# Fitting a nanobody to a TetR/AcrR family regulator

The surface this nanobody covers combines two helical stretches, a loop and the C-terminal tail of its target, a TetR/AcrR family transcriptional regulator from Dermacoccaceae. All structures and outcomes here are predictions, not experimental results.

Target sequence: MRHARQYLAAGTSAAVPDVGVVLVTERTEKGELDSARARLLEAARDAFADKGFFGTTTRDISAAAGMSPAAVYVHHRSKEAMLYEISLTGHRDILQRIRAVPTKDPALALREMVRQFVLSHAEGHTTARVVNYELGALSAEHRAEIDGLRHEIQASFRDLIAAGARAGVFGCDDIGMTANAIMGMGIDVARWYHDPSAGSGRRGGSWSPGQVAEHHARMALHMVSAH

Starting nanobody: QVQLVESGGGLVQAGGSLRLSCAASGSLKDFLFVGWYRQAPGKQRELVAAIRIRGSTNYADSVKGRFTLSRDNAKNTVYLQMNSLKPEDTAVYYCNVIGDPVYWGQGTQVTVSS

The predicted pose of the binder on its target:
Amino acid sequence: MRHARQYLAAGTSAAVPDVGVVLVTERTEKGELDSARARLLEAARDAFADKGFFGTTTRDISAAAGMSPAAVYVHHRSKEAMLYEISLTGHRDILQRIRAVPTKDPALALREMVRQFVLSHAEGHTTARVVNYELGALSAEHRAEIDGLRHEIQASFRDLIAAGARAGVFGCDDIGMTANAIMGMGIDVARWYHDPSAGSGRRGGSWSPGQVAEHHARMALHMVSAH
Amino acid sequence: QVQLVESGGGLVQAGGSLRLSCAASGSLKDFLFVGWYRQAPGKQRELVAAIRIRGSTNYADSVKGRFTLSRDNAKNTVYLQMNSLKPEDTAVYYCNVIGDPVYWGQGTQVTVSS
């Protein structure tokens, strides 16, 4: 059973007439509510990334955030609503980064677009695991919206490779399949990339996000140069 | 880091020849694309001649049979031999190399007088 106490403002205290104290209290309470909501989303993201959506309870989330189980529902309508917010924010961020890349020079644009895409998946690997691997848990309405964003991201790569091929810069037989392959390798970074101890075959460290992104960008240029 | 330096441009009479050179300050052994572009005043830059990693070549229709692209890997240099030059070949010519990473030269002016 959930108790909705989200809007119990500290202003219920009648003891303080000082304008400065009142202003600080109001900002502190709003900051505490925003912080609580953010901590719950972060806890949910981490739990979804580790255990999956169906393997995570709201009690797991609240405990990780240092809150009661009831506090989850003060800030979020459901566990699925938290997944949707994480997914929406993550996809919008990736799309915005990719769309900021200038496209006049197809080779430079592809290199930078891949670099930005892979950086997102290495630096934000926890979020990236959630936004790429928990799609099946979204409601039909939320899934349709997220699928639209994923289509826009894929189209950005596909259209750029097509433009480079038309210009004679790229030699690429199947543009759509090549775009999917480049994105697939970049997405998989979220699966295997994390703290320094995760490095594949490396002693004492791991590749930096920049090293991974640069290497993937170089590979993508080779992939679009098939002939 | 590789720098590309174009040379060989200049003024030439119609029907004449020029040889453009694009010298790289480092290795080009792993190039994916080496090409020459040109940009005439008021026009968009266009691909003139290119060779890709597997040896396929591409020439603009307007230069086929007149221009020949070649390279000397030992000298890290790419050449564009331009024969039977026409006034419409007047442009700034740019060398472009797609390798690791992407490189552009500064450009060299070619002017063909009638």
């Amino acid at each position: 059973m959930r108790h909705a106490r989200q809007y119990l403002a500290a202003g219920t205290s009648a003891a303080v007439p000082d304008v400065g104290v009142v202003l600080v209290t109001e900002r502190t309470e709003k900051g505490e509510l925003d912080s609580a909501r953010a901590r719950l989303l972060e806890a949910a993201r981490d739990a979804f990334a580790d255990k999956g959506f169906f393997g995570t309870t709201t009690r797991d989330i609240s405990a990780a955030a240092g809150m009661s189980p009831a506090a989850v529902y003060v800030h979020h309508r459901s566990k699925e609503a938290m997944l949707y917010e994480i997914s929406l924010t993550g996809h919008r961020d990736i799309l915005q980064r990719i769309r900021a890349v200038p496209t006049k020079d197809p080779a430079l644009a592809l290199r930078e677009m891949v670099r930005q895409f892979v950086l997102s998946h290495a630096e934000g690997h926890t979020t990236a695991r959630v936004v790429n691997y928990e799609l099946g848990a979204l409601s039909a309405e939320h899934r349709a919206e997220i699928d639209g964003l994923r289509h826009e991201i894929q189209a950005s790569f596909r259209d750029l490779i097509a433009a480079g091929a038309r210009a004679g810069v790229f030699g690429c037989d199947d543009i759509g399949m090549t775009a999917n392959a480049i994105m697939g390798m970049g997405i998989d970074v979220a699966r295997w990339y994390h703290d320094p101890s995760a490095g594949s075959g490396r002693r004492g460290g791991s590749w930096s996000p920049g090293q991974v992104a640069e290497h993937h960008a170089r590979m993508a240029l080779h992939m679009v140069s098939a002939h | 880091q590789v720098q590309l330096v174009e040379s060989g441009g200049g003024l030439v009479q119609a029907g004449g020849s020029l040889r453009l050179s694009c010298a790289a300050s480092g290795s080009l052994k792993d190039f994916l694309f080496v090409g020459w572009y040109r940009q005439a005043p008021g026009k968009q830059r266009e691909l003139v001649a290119a060779i890709r990693i597997r040896g396929s070549t591409n020439y603009a229709d307007s230069v086929k049979g007149r221009f020949t692209l070649s390279r000397d890997n030992a000298k890290n240099t790419v050449y564009l031999q331009m024969n039977s030059l026409k006034p419409e070949d007047t442009a700034v010519y740019y060398c472009n190399v797609i390798g690791d990473p992407v490189y552009w030269g500064q450009g060299t002016q070619v002017t063909v007088s009638s």

Numbering is sequential along each chain, not by an antibody scheme. Residues belong to the binder unless marked as the target's. Each mutant is compared with the parent, the best design so far.

## CDR2 and the target's tail

Q: How does S56R rate as a change to predicted binding?

A: Harmful, most likely. S56 only grazes target H227, and with arginine the binder has no reliable placement. Another positive charge near R52 and R54 may be hard to accommodate.

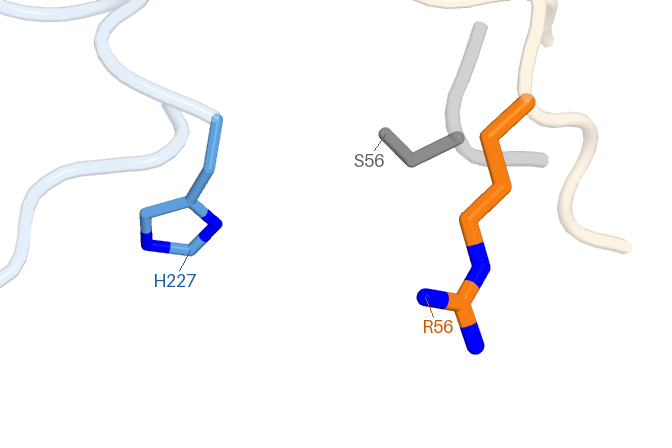
S56R overlaid on the parent's pose near target H227, with the old side chain gray, the new one orange and the target blue. Each close-up shows one of several predicted models, with close polar atoms joined by dashes; the description keeps to bonds found in a majority of the models.

Q: Does R52N lose or gain affinity relative to the parent?

A: It gains predicted affinity and is carried forward. R52 hydrogen-bonds to the backbone of target G168 and H227; asparagine keeps only the H227 bond. The binder shifts, bringing F33 against target A107 and Y37 against target D105, so the shorter side chain may allow better seating.

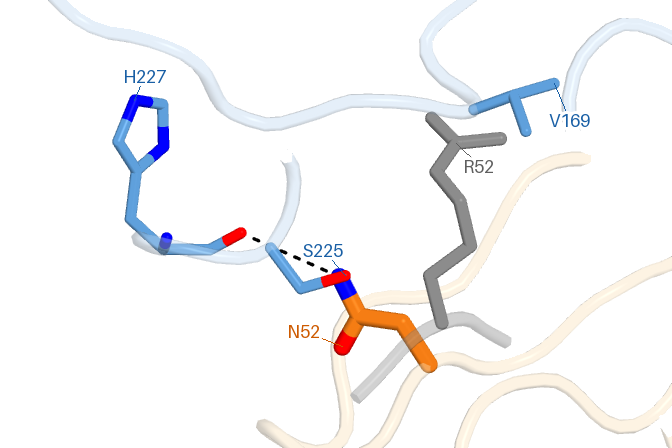
R52N near target V169, S225 and H227, with the old binder overlaid on the new pose.

## The binder's loops and the helical face

Q: True or false: I98Y/P101S weakens binding.

A: True, predicted binding is far weaker. In CDR3, I98 rests on target A107 and L108, while P101 brushes target R111 and E214. The mutant has no dependable pose. Tyrosine may be too bulky, or losing proline may loosen the loop.

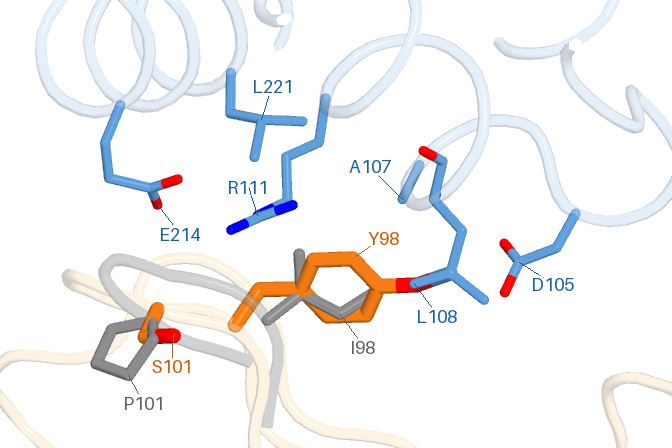
I98Y/P101S near target A107, L108, R111 and E214.

Q: Is binding increased, decreased or unchanged by L32H/G99V?

A: Greatly decreased, in the prediction. L32 in CDR1 lies against target R218, L221 and H222, and G99 skims target R111 and E214. The mutant cannot be placed with confidence. Polar histidine may suit the leucine's site poorly, or branched valine may strain CDR3.

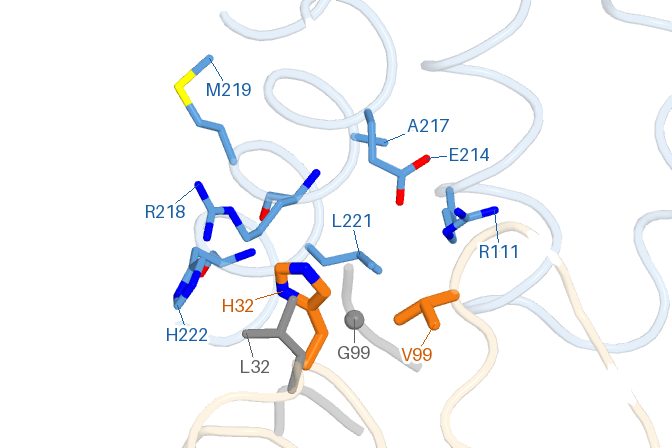
L32H/G99V on the parent's pose, near target R111, E214, R218, L221 and H222.

Q: In short, what is the expected effect of F33A/N52R?

A: It is expected to diminish binding sharply. F33 covers a hydrophobic patch of target A107, V169, F170 and L221, while N52 bonds to the backbone of target H227. No convincing pose remains. Losing the ring is a plausible cause, although the mutant also undoes R52N.

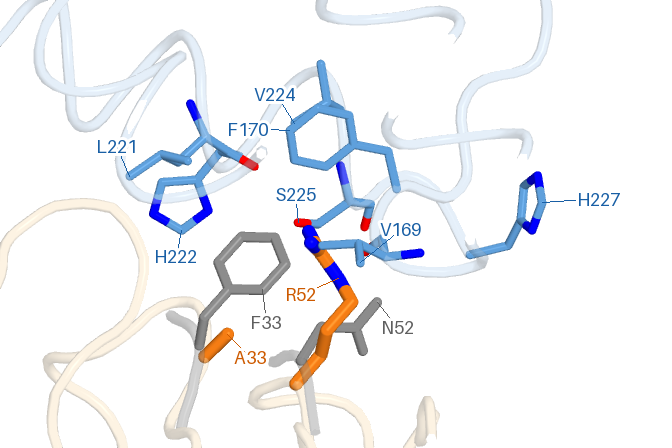
F33A/N52R on the parent's pose, near target V169, F170, L221 and H227.

Q: Say we introduce F33N/V102K. Gain, loss or no real change?

A: A large predicted loss. F33 gives up its hydrophobic patch and V102 its seat on target L108 and R111, leaving the pose uncertain. Asparagine probably replaces the ring poorly, and lysine may be repelled by target R111.

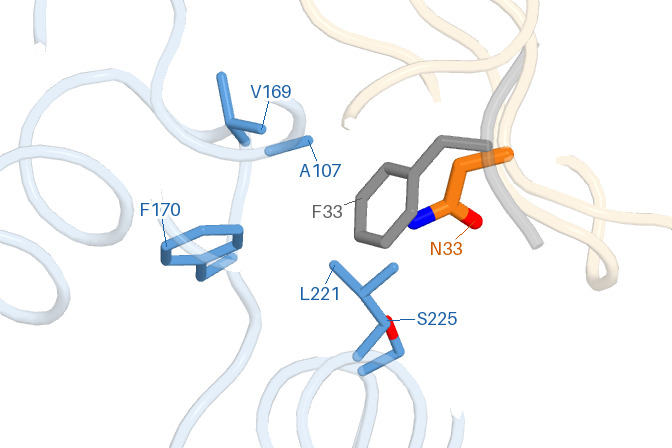
F33N on the parent's pose, near target A107, V169, F170 and L221.

## CDR2 and CDR3 on either side of the patch

Q: How does N52E/G99V rate for predicted binding?

A: Very harmful, most likely. The parent has N52 bonded to the backbone of target H227 and G99 close to target R111 and E214; the mutant finds no trustworthy placement. Both mutants carrying G99V fare badly, but neither isolates it.

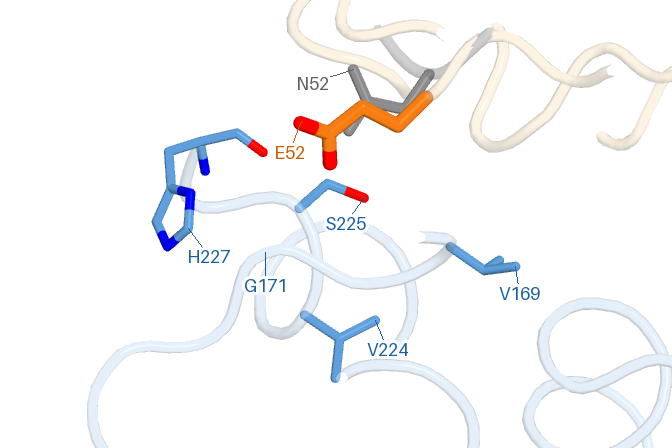
N52E on the parent's pose, near target V169, S225 and H227.

Q: Does S56R/G99D lose or gain affinity?

A: It gains predicted affinity, and both changes are kept. Where serine hardly reaches target H227, R56 hydrogen-bonds to the backbone of target G168 and F170 and lies along that loop and H227. D99 adds a light touch on target R218, a complementary charge.

S56R alone is unfavorable in the starting design, so context seems to matter. N52 may leave room that R52 does not, or D99 may supply the benefit.

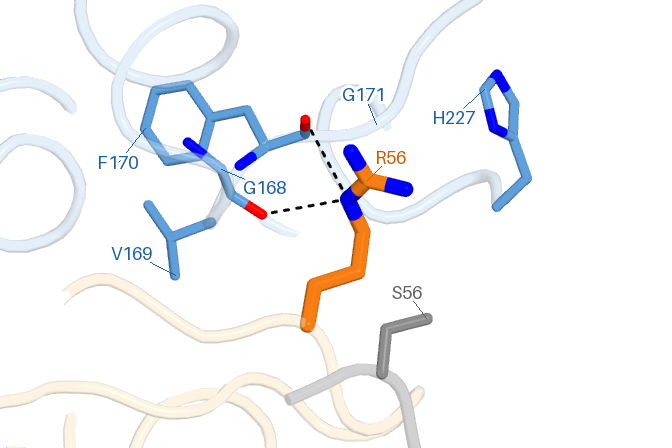
S56R near target G168, V169, F170, G171 and H227.

## The charged helical edge and its neighbors

Q: True or false: L32V/D100G weakens binding.

A: False, modelled binding strengthens, and this mutant becomes the parent. V32 keeps leucine's contacts with target L221 and H222. D100 sits near the like charge of target E214, whereas G100 makes a backbone hydrogen bond to target R111. Relief of repulsion is a likely contributor, though the two changes are not tested apart.

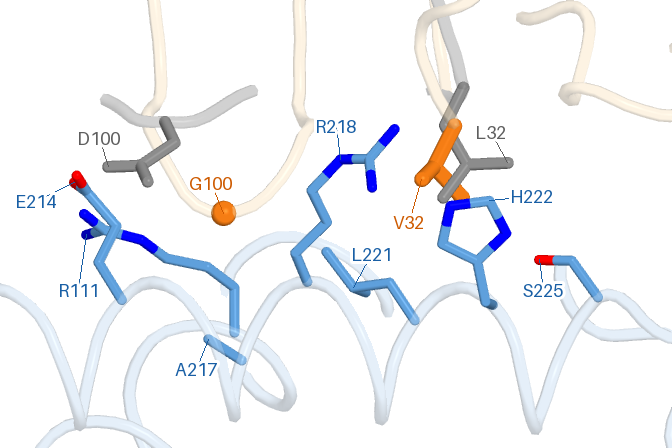
L32V/D100G near target R111, E214, L221 and H222.

Q: Does R56H/D99Q leave binding increased, decreased or unchanged?

A: Decreased, as computed. Histidine still meets target H227 but loses arginine's bonds to the target loop. D99 forms a salt bridge with target R218 in this parent, and glutamine trades it for a backbone hydrogen bond. Either loss could matter.

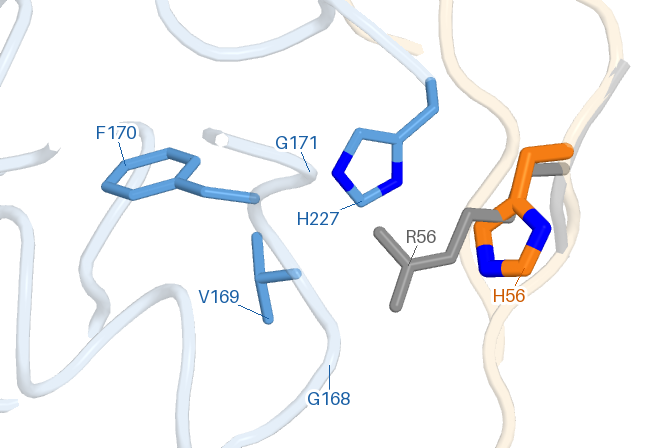
R56H near target G168, F170 and H227.

Q: Briefly, what should D99Y do to binding?

A: It is expected to diminish it. Tyrosine touches and hydrogen-bonds to target R218 but cannot form the salt bridge, and Y37 loses its bond to target D105. This single change suggests that negative charge is useful at position 99.

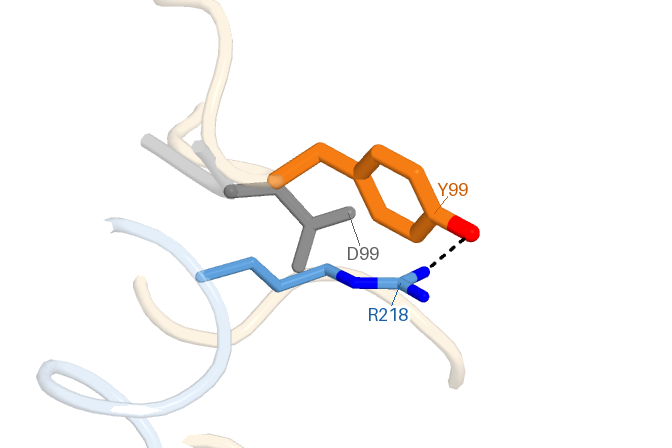
D99Y beside target R218.

Q: Suppose we make D99E/G100Q. Gain, loss or no real change?

A: A large modelled loss. E99 still touches target R218, but without the salt bridge. The backbone bond to target R111 passes from position 100 to 99, Q100 makes only glancing contacts, and Y37 leaves target D105 and L108. The longer side chains may distort the fit of CDR3.

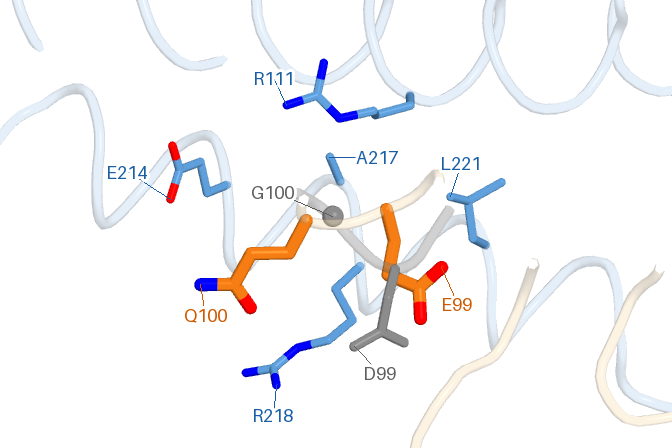
D99E/G100Q near target R111, E214 and R218.

## Along the C-terminal helix and tail

Q: How does R54Y/P101N rate for predicted binding?

A: Neutral, most likely, so the parent stays. Tyrosine swaps arginine's bond to the backbone of target S225 for one to target H222. N101 adds a hydrogen bond to target E214, which proline only rests against. Meanwhile N52 and R56 lose bonds to target H227 and G168, respectively, perhaps offsetting any gain.

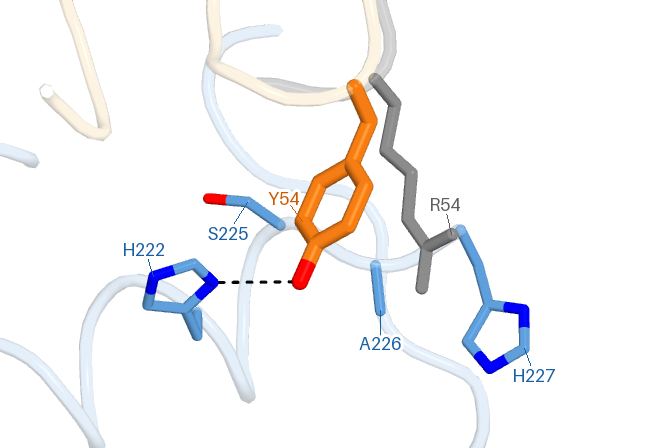
R54Y near target H222, S225, A226 and H227.

Q: Does V32L/I53K lose or gain affinity against the parent?

A: It loses a great deal of predicted affinity. Leucine keeps valine's contacts and adds target R218. Lysine scarcely reaches target H222, where isoleucine nestles, and N52 loses its bond to target H227. Since earlier parents tolerate L32, I53K is the likelier cause, though it is not tested alone.

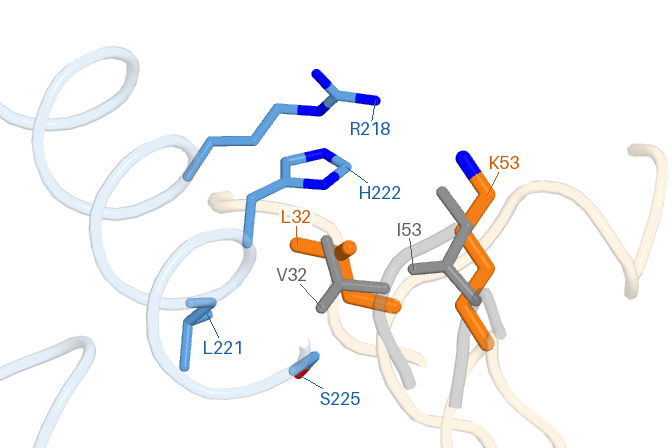
V32L/I53K near target R218, L221, H222 and S225.

## The whole interface

The best design carries L32V/R52N/S56R/G99D/D100G and is predicted to bind far better than the start.

Final nanobody: QVQLVESGGGLVQAGGSLRLSCAASGSLKDFVFVGWYRQAPGKQRELVAAINIRGRTNYADSVKGRFTLSRDNAKNTVYLQMNSLKPEDTAVYYCNVIDGPVYWGQGTQVTVSS

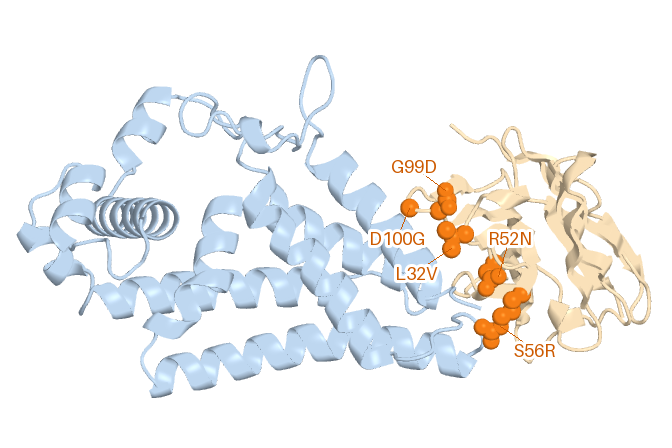
The final complex, with the target pale blue, the binder pale orange and side chains that differ from the start as orange spheres.

The predictions favor a hydrophobic center: aromatic F33 on target A107, V169, F170 and L221, with I98 and V102 around target L108, and aliphatic V32 and I53 against target H222.

Around that center they favor polar partners. Compact N52 bonds to the backbone of the target's tail, long R56 reaches the backbone of its loop, and Y37 bonds to target D105. In CDR3, D99 pairs with target R218, and small, uncharged G100 suits the space by target R111 and E214. Positions 54 and 101 appear more tolerant.

The predictions argue against polar or charged replacements in the center, a bulky ring at 98, arginine at both 52 and 56, an acid at 100, and giving up the salt bridge at 99. Most of these cautions rest on paired changes, so the share of each position remains an inference.